The target is a replication termination protein from Paenibacillus, or possibly one domain of it: MAFLIGQRPFIKLYILHILDQRQSYGLEMISEVKRYLKEEGYTPPQSEIYRGLNELVTAGIIETTHRIKKDHNGSTGDFQEIILYKYTIDGRQKAEMFKREVKLELDRCIGMLKQARKDNFK

The starting binder is a nanobody of 116 residues: QVQLQESGGGLVQAGGSLRLSCAASGNIRGIKYMGWYRQAPGKEREFVAGIYGDITFYADSVKGRFTISRDNAKNTVYLQMNSLKPEDTAVYYCAAGKGFTTKPYWGQGTQVTVSS

Modelled complex:
């Protein structure tokens, strides 16, 4: 039995928070996820963020599309394929299932920590 | 190493009922999610119902007709299927994992056939 909730559910929760605002590509999401968690003293590795993305894709919550992006200097022969993430057609409803799951675990952890403070400190 | 064993499938007339069971064994520590998925011929596997702790989830197509429940002492999840329709015909798979979005362990599947 895990003592506290793992970091991956937090990462996935904030990935979905970002996607609630707009479609986003992986590099932007890495920056935003790190920003949300930095105030709590945690900087997730990039690999953990991509694992969270892949889990959400496999669960059918989000999907990838490919975008062709022209060079910033306007060169027509140079383009870069960028992977964009967005909700699937059912994705927001499936995300609610995940969010209720995470809330249950967060509430358990909060209760446990509050009880420890109550029992051991004034 | 989790093993899942489904049972309870079969042939039933439309309007009838079936109860599926899925028993989990092996290293089941940390398994908090169990669920049912189904796959009809030529279609993708789809979510049917899931349970995480005391929270239950249902696909819209089965709400009000199917009920998921769990016996923690037996590490077994059940799917009570009432008011069955021909479109419920599929192979039903049990899944188990740490959560809904984590990679699940899968059972071998059990056939449910609903005839007119």

Residues are numbered sequentially along each chain, with no antibody numbering scheme. The site is mostly helical, centered on target residues K94 to E105. The binder's CDR2 lies against M97, R100, E101, L104 and E105, while CDR3 reaches K12, A59, K94, M97, F98 and E101. Binder K32, in CDR1, forms a salt bridge with target E105, and framework F47 rests on target M97.

Nothing here is measured in a laboratory: every structure and outcome is a computed prediction. Each round alters the parent sequence, the best design so far, and every swap is in the binder.

Round 1 makes the swap Y52->F in CDR2. The tyrosine packs against target E101, L104 and E105 and hydrogen-bonds to E105. Predicted affinity falls, and the parent stays. The variant has no reliable pose, but phenylalanine lacks only the hydroxyl, so losing the bond to E105 is a likely cause.

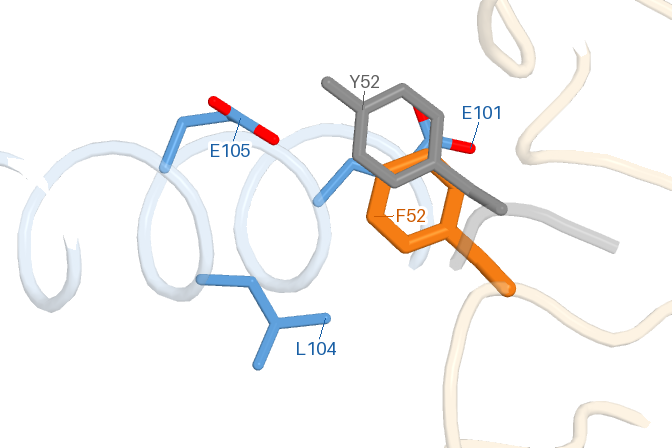
Y52->F beside target E101, L104 and E105, with the old side chain gray, the new one orange and target residues blue. In every panel, a dashed line is a polar contact in that particular model; the discussion ignores those that don't recur across predictions.

Round 2 pairs I55->L in CDR2 with F100->L in CDR3. I55 contacts target R100 and L104; F100 contacts target K94 and M97, and its backbone hydrogen-bonds to E101. The pair is predicted to bind more weakly and is dropped. Both positions stay hydrophobic, suggesting that shape matters, but the pose is uncertain and neither swap can be singled out.

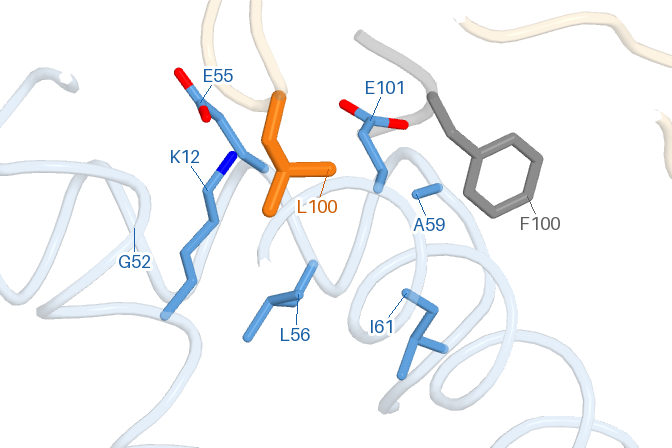
F100->L laid onto the parent's pose, near target K12, A59, I61 and E101.

Round 3 tries T102->I in CDR3, where the threonine grazes target K12 and E55. The swap is predicted to be harmful. No dependable pose emerges; a larger, nonpolar side chain may be unwelcome beside these charged residues.

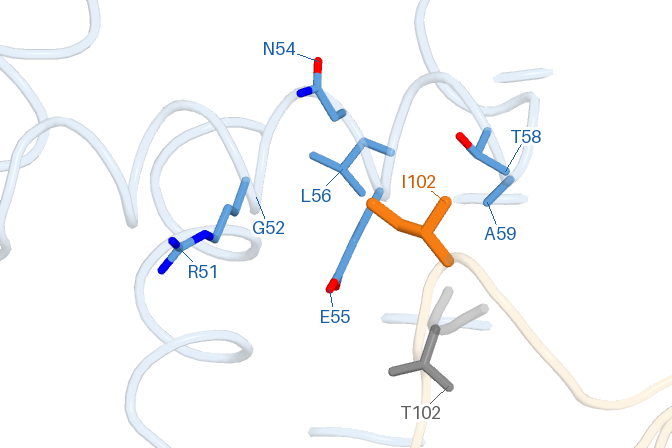
T102->I laid onto the parent's pose, near target E55, L56 and A59.

Round 4 tests F57->L in CDR2, replacing a ring that lies on target M97 and R100. The variant is predicted to bind more tightly and becomes the parent. L57 packs against target Q93, K94 and M97. Binder Y33 and I55 gain contact with M97, while F47 loses it and I55 leaves target L104. The smaller side chain may let its neighbors settle around the methionine.

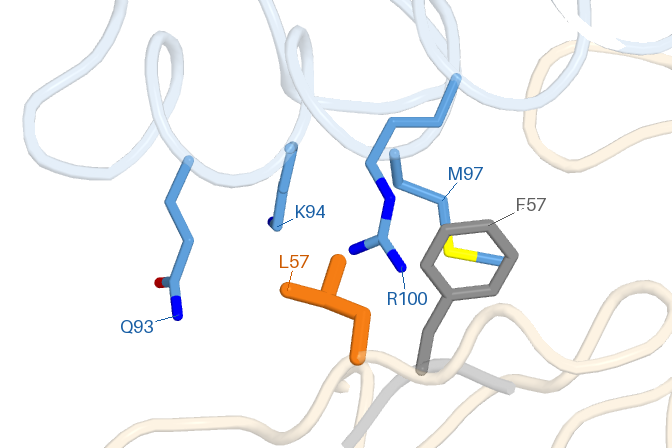
F57->L with target Q93, K94, M97 and R100.

Round 5 takes I55->L alone, with the isoleucine now against target M97 and R100. Predicted affinity falls sharply, and the variant cannot be placed with confidence. The two residues are isomers, so the fit probably depends on isoleucine's branch close to the backbone.

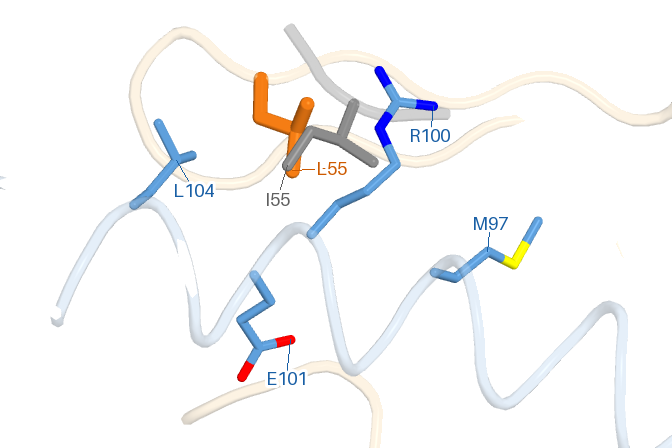
I55->L with target M97, R100, E101 and L104.

Round 6 combines L57->A with G99->T in CDR3. L57 covers target Q93, K94 and M97, whereas G99 only brushes E101. Together they are predicted to diminish binding greatly. Alanine may leave a gap and threonine may constrain the loop, but no trustworthy pose results and the effects cannot be separated.

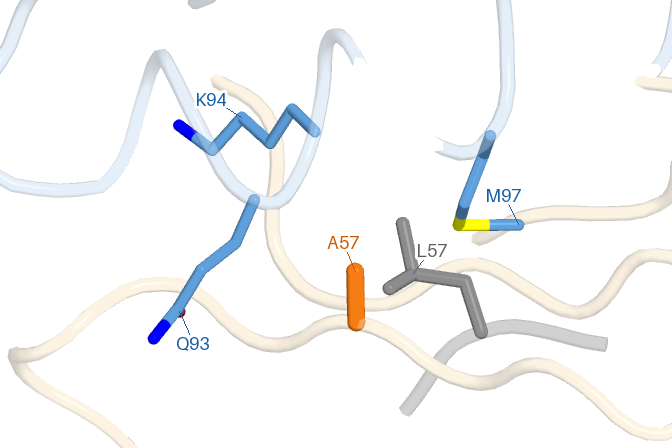
L57->A with target Q93, K94 and M97.

Round 7 brings Y33->V in CDR1 and T56->L in CDR2. Y33 rests on target M97, and T56 lightly touches M97 and R100. The variant is predicted to bind far more weakly. Its pose is unresolved; removing a ring from M97 could be costly, though the leucine may also be responsible.

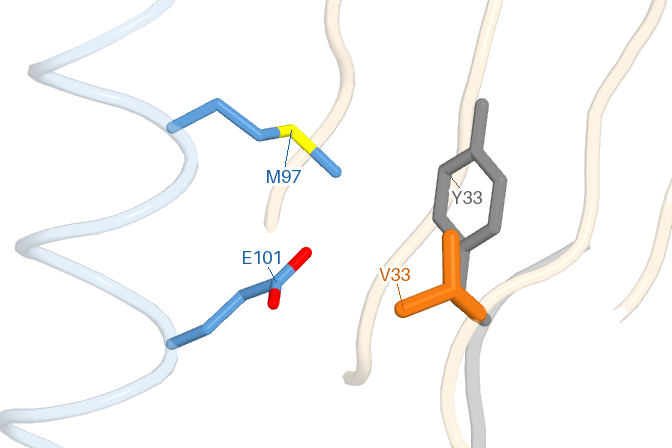
Y33->V laid onto the parent's pose, near target M97 and E101.

Round 8 joins T56->V with K103->V in CDR3. T56 skims target M97 and R100, and K103 has no lasting target contact. Predicted affinity rises, and both swaps enter the parent. V56 touches as lightly as before and V103 makes no steady contact, but binder F100 gains packing on target A59. An indirect effect on loop shape is plausible, although the contacts do not show which swap helps.

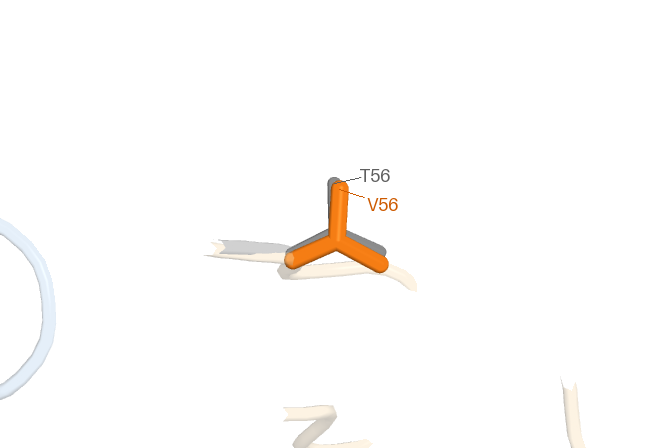
T56->V, with no target residue close enough to be drawn.

Round 9 makes the swap F100->N. In this parent the ring packs against target A59, I61, K94 and M97, and the backbone bonds to E101. The swap is predicted to be very harmful. There is no reliable pose, but a small polar amide seems a poor substitute for a ring on this largely hydrophobic patch.

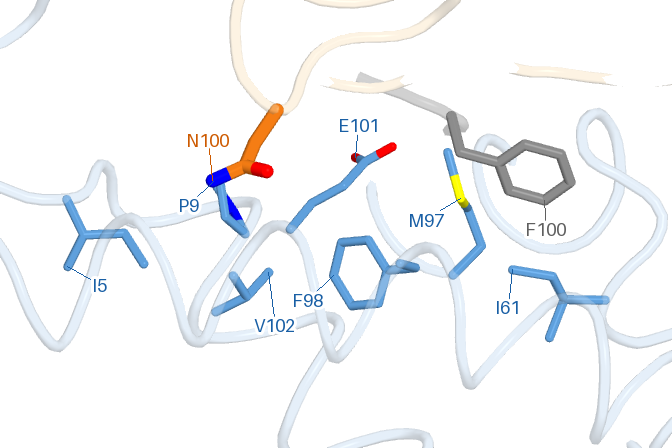
F100->N laid onto the parent's pose, near target I61, M97, F98 and E101.

Round 10 tries G50->V and I55->V, both in CDR2. G50 just reaches target M97, and I55 packs against M97 and R100. Predicted affinity falls steeply, leaving the pose in doubt. Valine could crowd position 50, fall short at position 55, or both.

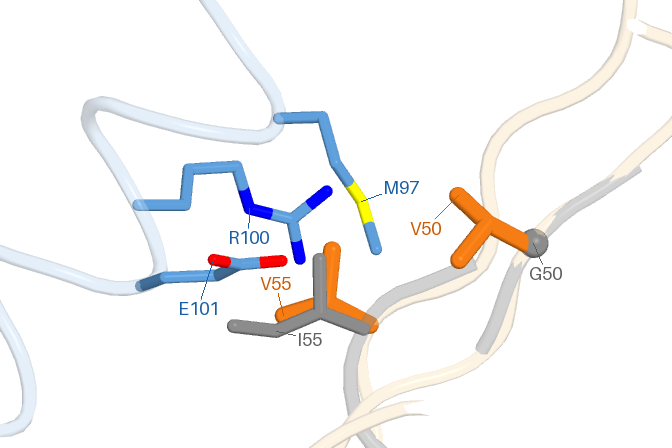
I55->V and G50->V laid onto the parent's pose, near target M97, R100 and E101.

Round 11 tests G99->S, where the glycine grazes target E101. The swap is predicted to diminish binding. S99 still only grazes E101, and binder K32 gains contact with target M1. Serine may cost flexibility without adding packing, but the contacts offer no clear explanation.

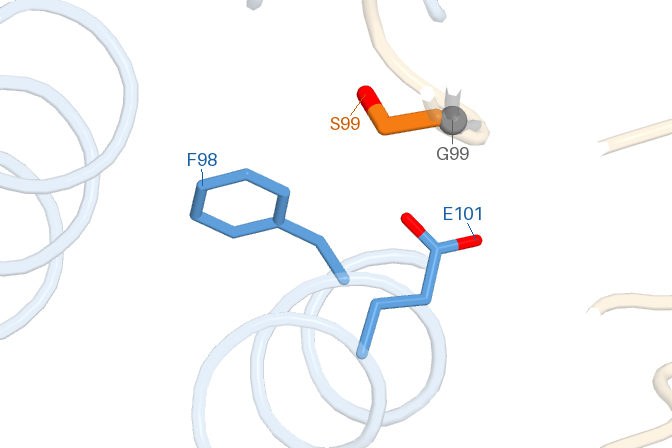
G99->S with target F98 and E101.

Round 12 applies Y33->F to the ring resting on target M97. The variant is predicted to bind much more weakly. F33 still packs against M97, so the hydroxyl appears to matter in a way these contacts do not reveal.

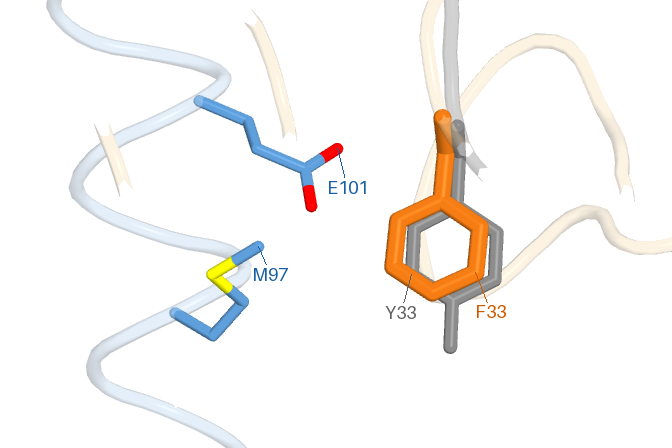
Y33->F with target M97 and E101.

Round 13 tries I55->D at the contact with target M97 and R100. The swap is predicted to be strongly harmful, and no convincing pose is found. Aspartate could in principle pair with the arginine, but it probably loses close nonpolar packing and brings a negative charge near target E101.

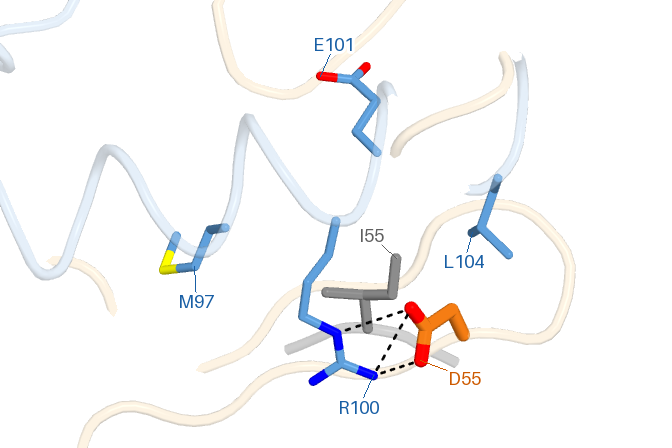
I55->D with target M97, R100, E101 and L104.

Round 14 makes the swap G99->Y, again at the light contact with target E101. It is predicted to boost binding and is carried forward. Y99 packs against target P9, F98, E101 and V102, and binder T101 gains packing on target K12. Tyrosine apparently reaches a mostly hydrophobic surface beyond the span of glycine or serine.

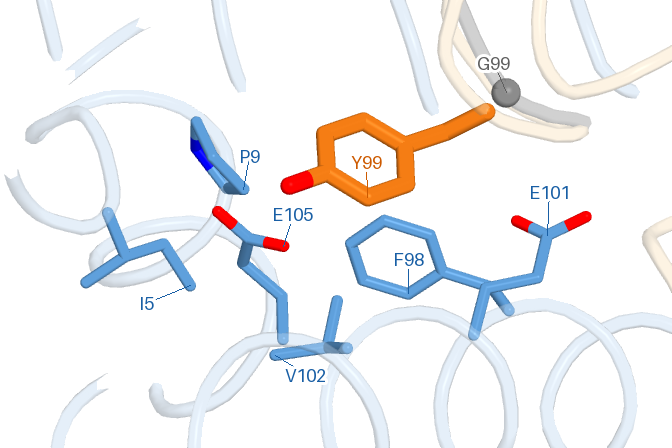
G99->Y with target P9, F98, E101 and V102.

Round 15 combines I55->L with Y99->D. I55 now contacts target M97, R100 and L104, and Y99 contacts P9, F98, E101 and V102. Predicted affinity falls sharply. L55 packs only on target R100 and E101, while D99 keeps F98 and sits near the like charge of E101. Other contacts shift too: binder Y33 leaves target M97, and binder K32 approaches positively charged target R108. Lost packing and repulsion are likely causes, but I55->L was already unfavorable alone, so the aspartate's share is unknown.

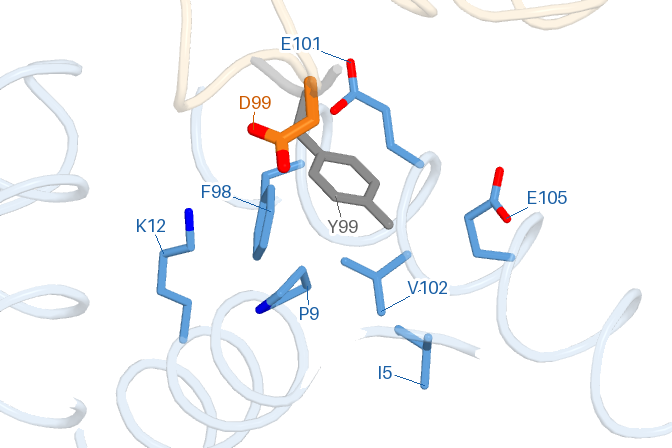
Y99->D with target P9, F98, E101 and V102.

Round 16 tests R29->S in CDR1, where the arginine brushes target M1. The swap is predicted to be harmless but no improvement, so the parent stays. S29 makes no steady contact, suggesting that the original touch contributes little.

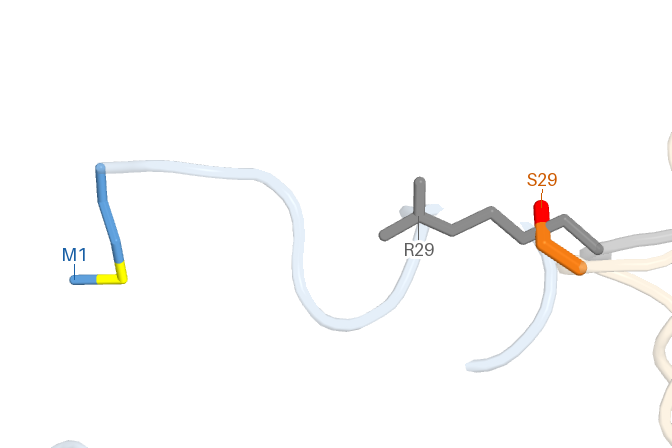
R29->S with target M1.

Round 17 pairs I55->L with Y99->Q, altering the contacts with target M97, R100 and L104 and with P9, F98, E101 and V102. The variant is predicted to bind far more weakly and has no dependable pose. Glutamine avoids aspartate's charge but lacks tyrosine's ring; once again, the leucine could account for the loss.

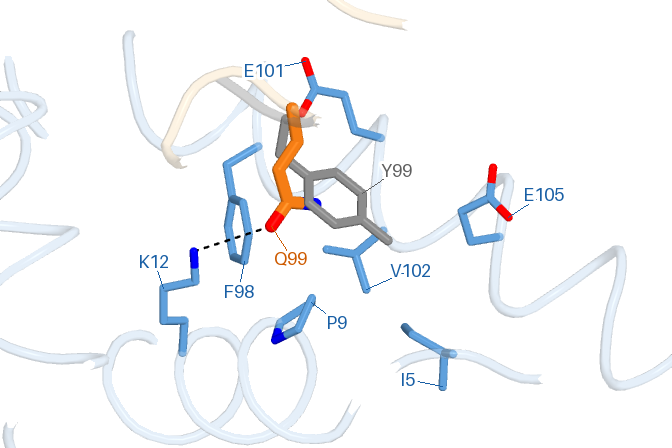
Y99->Q with target P9, F98, E101 and V102.

Round 18 tries I28->T in CDR1, at a residue with no lasting target contact. Predicted affinity is essentially unchanged, and the parent is kept. T28 also stays off the target, which probably explains the tolerance.

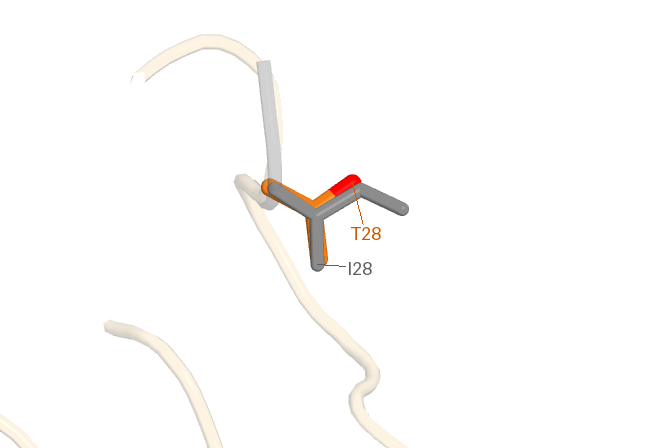
I28->T, with no target residue near enough to be drawn.

Round 19 applies Y99->F to the ring against target P9, F98, E101 and V102. The swap is predicted to diminish binding greatly, and the pose becomes uncertain. A ring alone seems insufficient. The hydroxyl may suit the polar surroundings of the patch, although no hydrogen bond from it is identified.

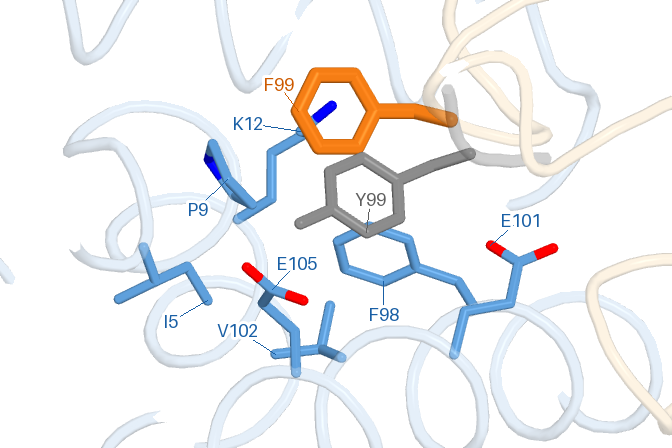
Y99->F laid onto the parent's pose, near target P9, F98, E101 and V102.

The best design comes from round 14 and carries T56->V, F57->L, G99->Y and K103->V. It is predicted to bind far more tightly than the starting nanobody, with moderate confidence in the modelled interface.

Its sequence is: QVQLQESGGGLVQAGGSLRLSCAASGNIRGIKYMGWYRQAPGKEREFVAGIYGDIVLYADSVKGRFTISRDNAKNTVYLQMNSLKPEDTAVYYCAAGKYFTTVPYWGQGTQVTVSS

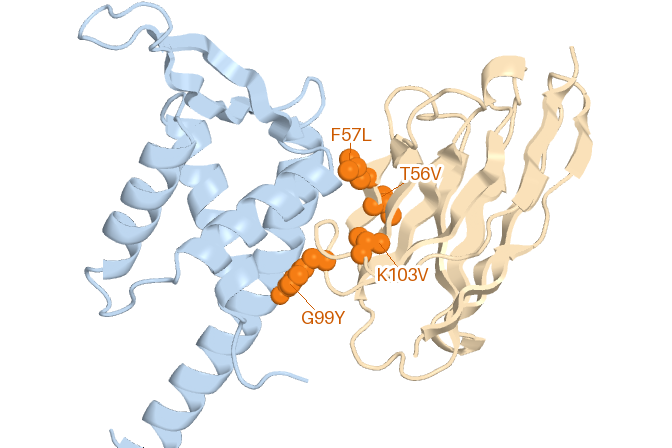
The final complex, with the target pale blue, the binder pale orange and side chains that differ from the start as orange spheres.

The predictions favor a binder that surrounds target M97 with closely fitted side chains: tyrosine at 33, isoleucine at 55, leucine at 57 and phenylalanine at 100, which also reaches target A59 and I61. They favor tyrosine at 99, against target P9, F98, E101 and V102, and at 52, against E101 and L104, although the early bond from Y52 to E105 is absent from the final model. Binder T101 and T102 supply hydrogen bonds to target K12, and the backbones of binder Y58 and F100 bond to target Q93 and E101, respectively. The valines at 56 and 103 are supported only as a pair, while positions 28 and 29 tolerate the small polar residues tried.

The changes to avoid, by these predictions, are phenylalanine in place of tyrosine at 33, 52 or 99, leucine or aspartate at 55, serine at 99, asparagine at 100 and isoleucine at 102. This target appears to want exact shapes on its hydrophobic surfaces, with hydroxyl groups kept where they border charged residues.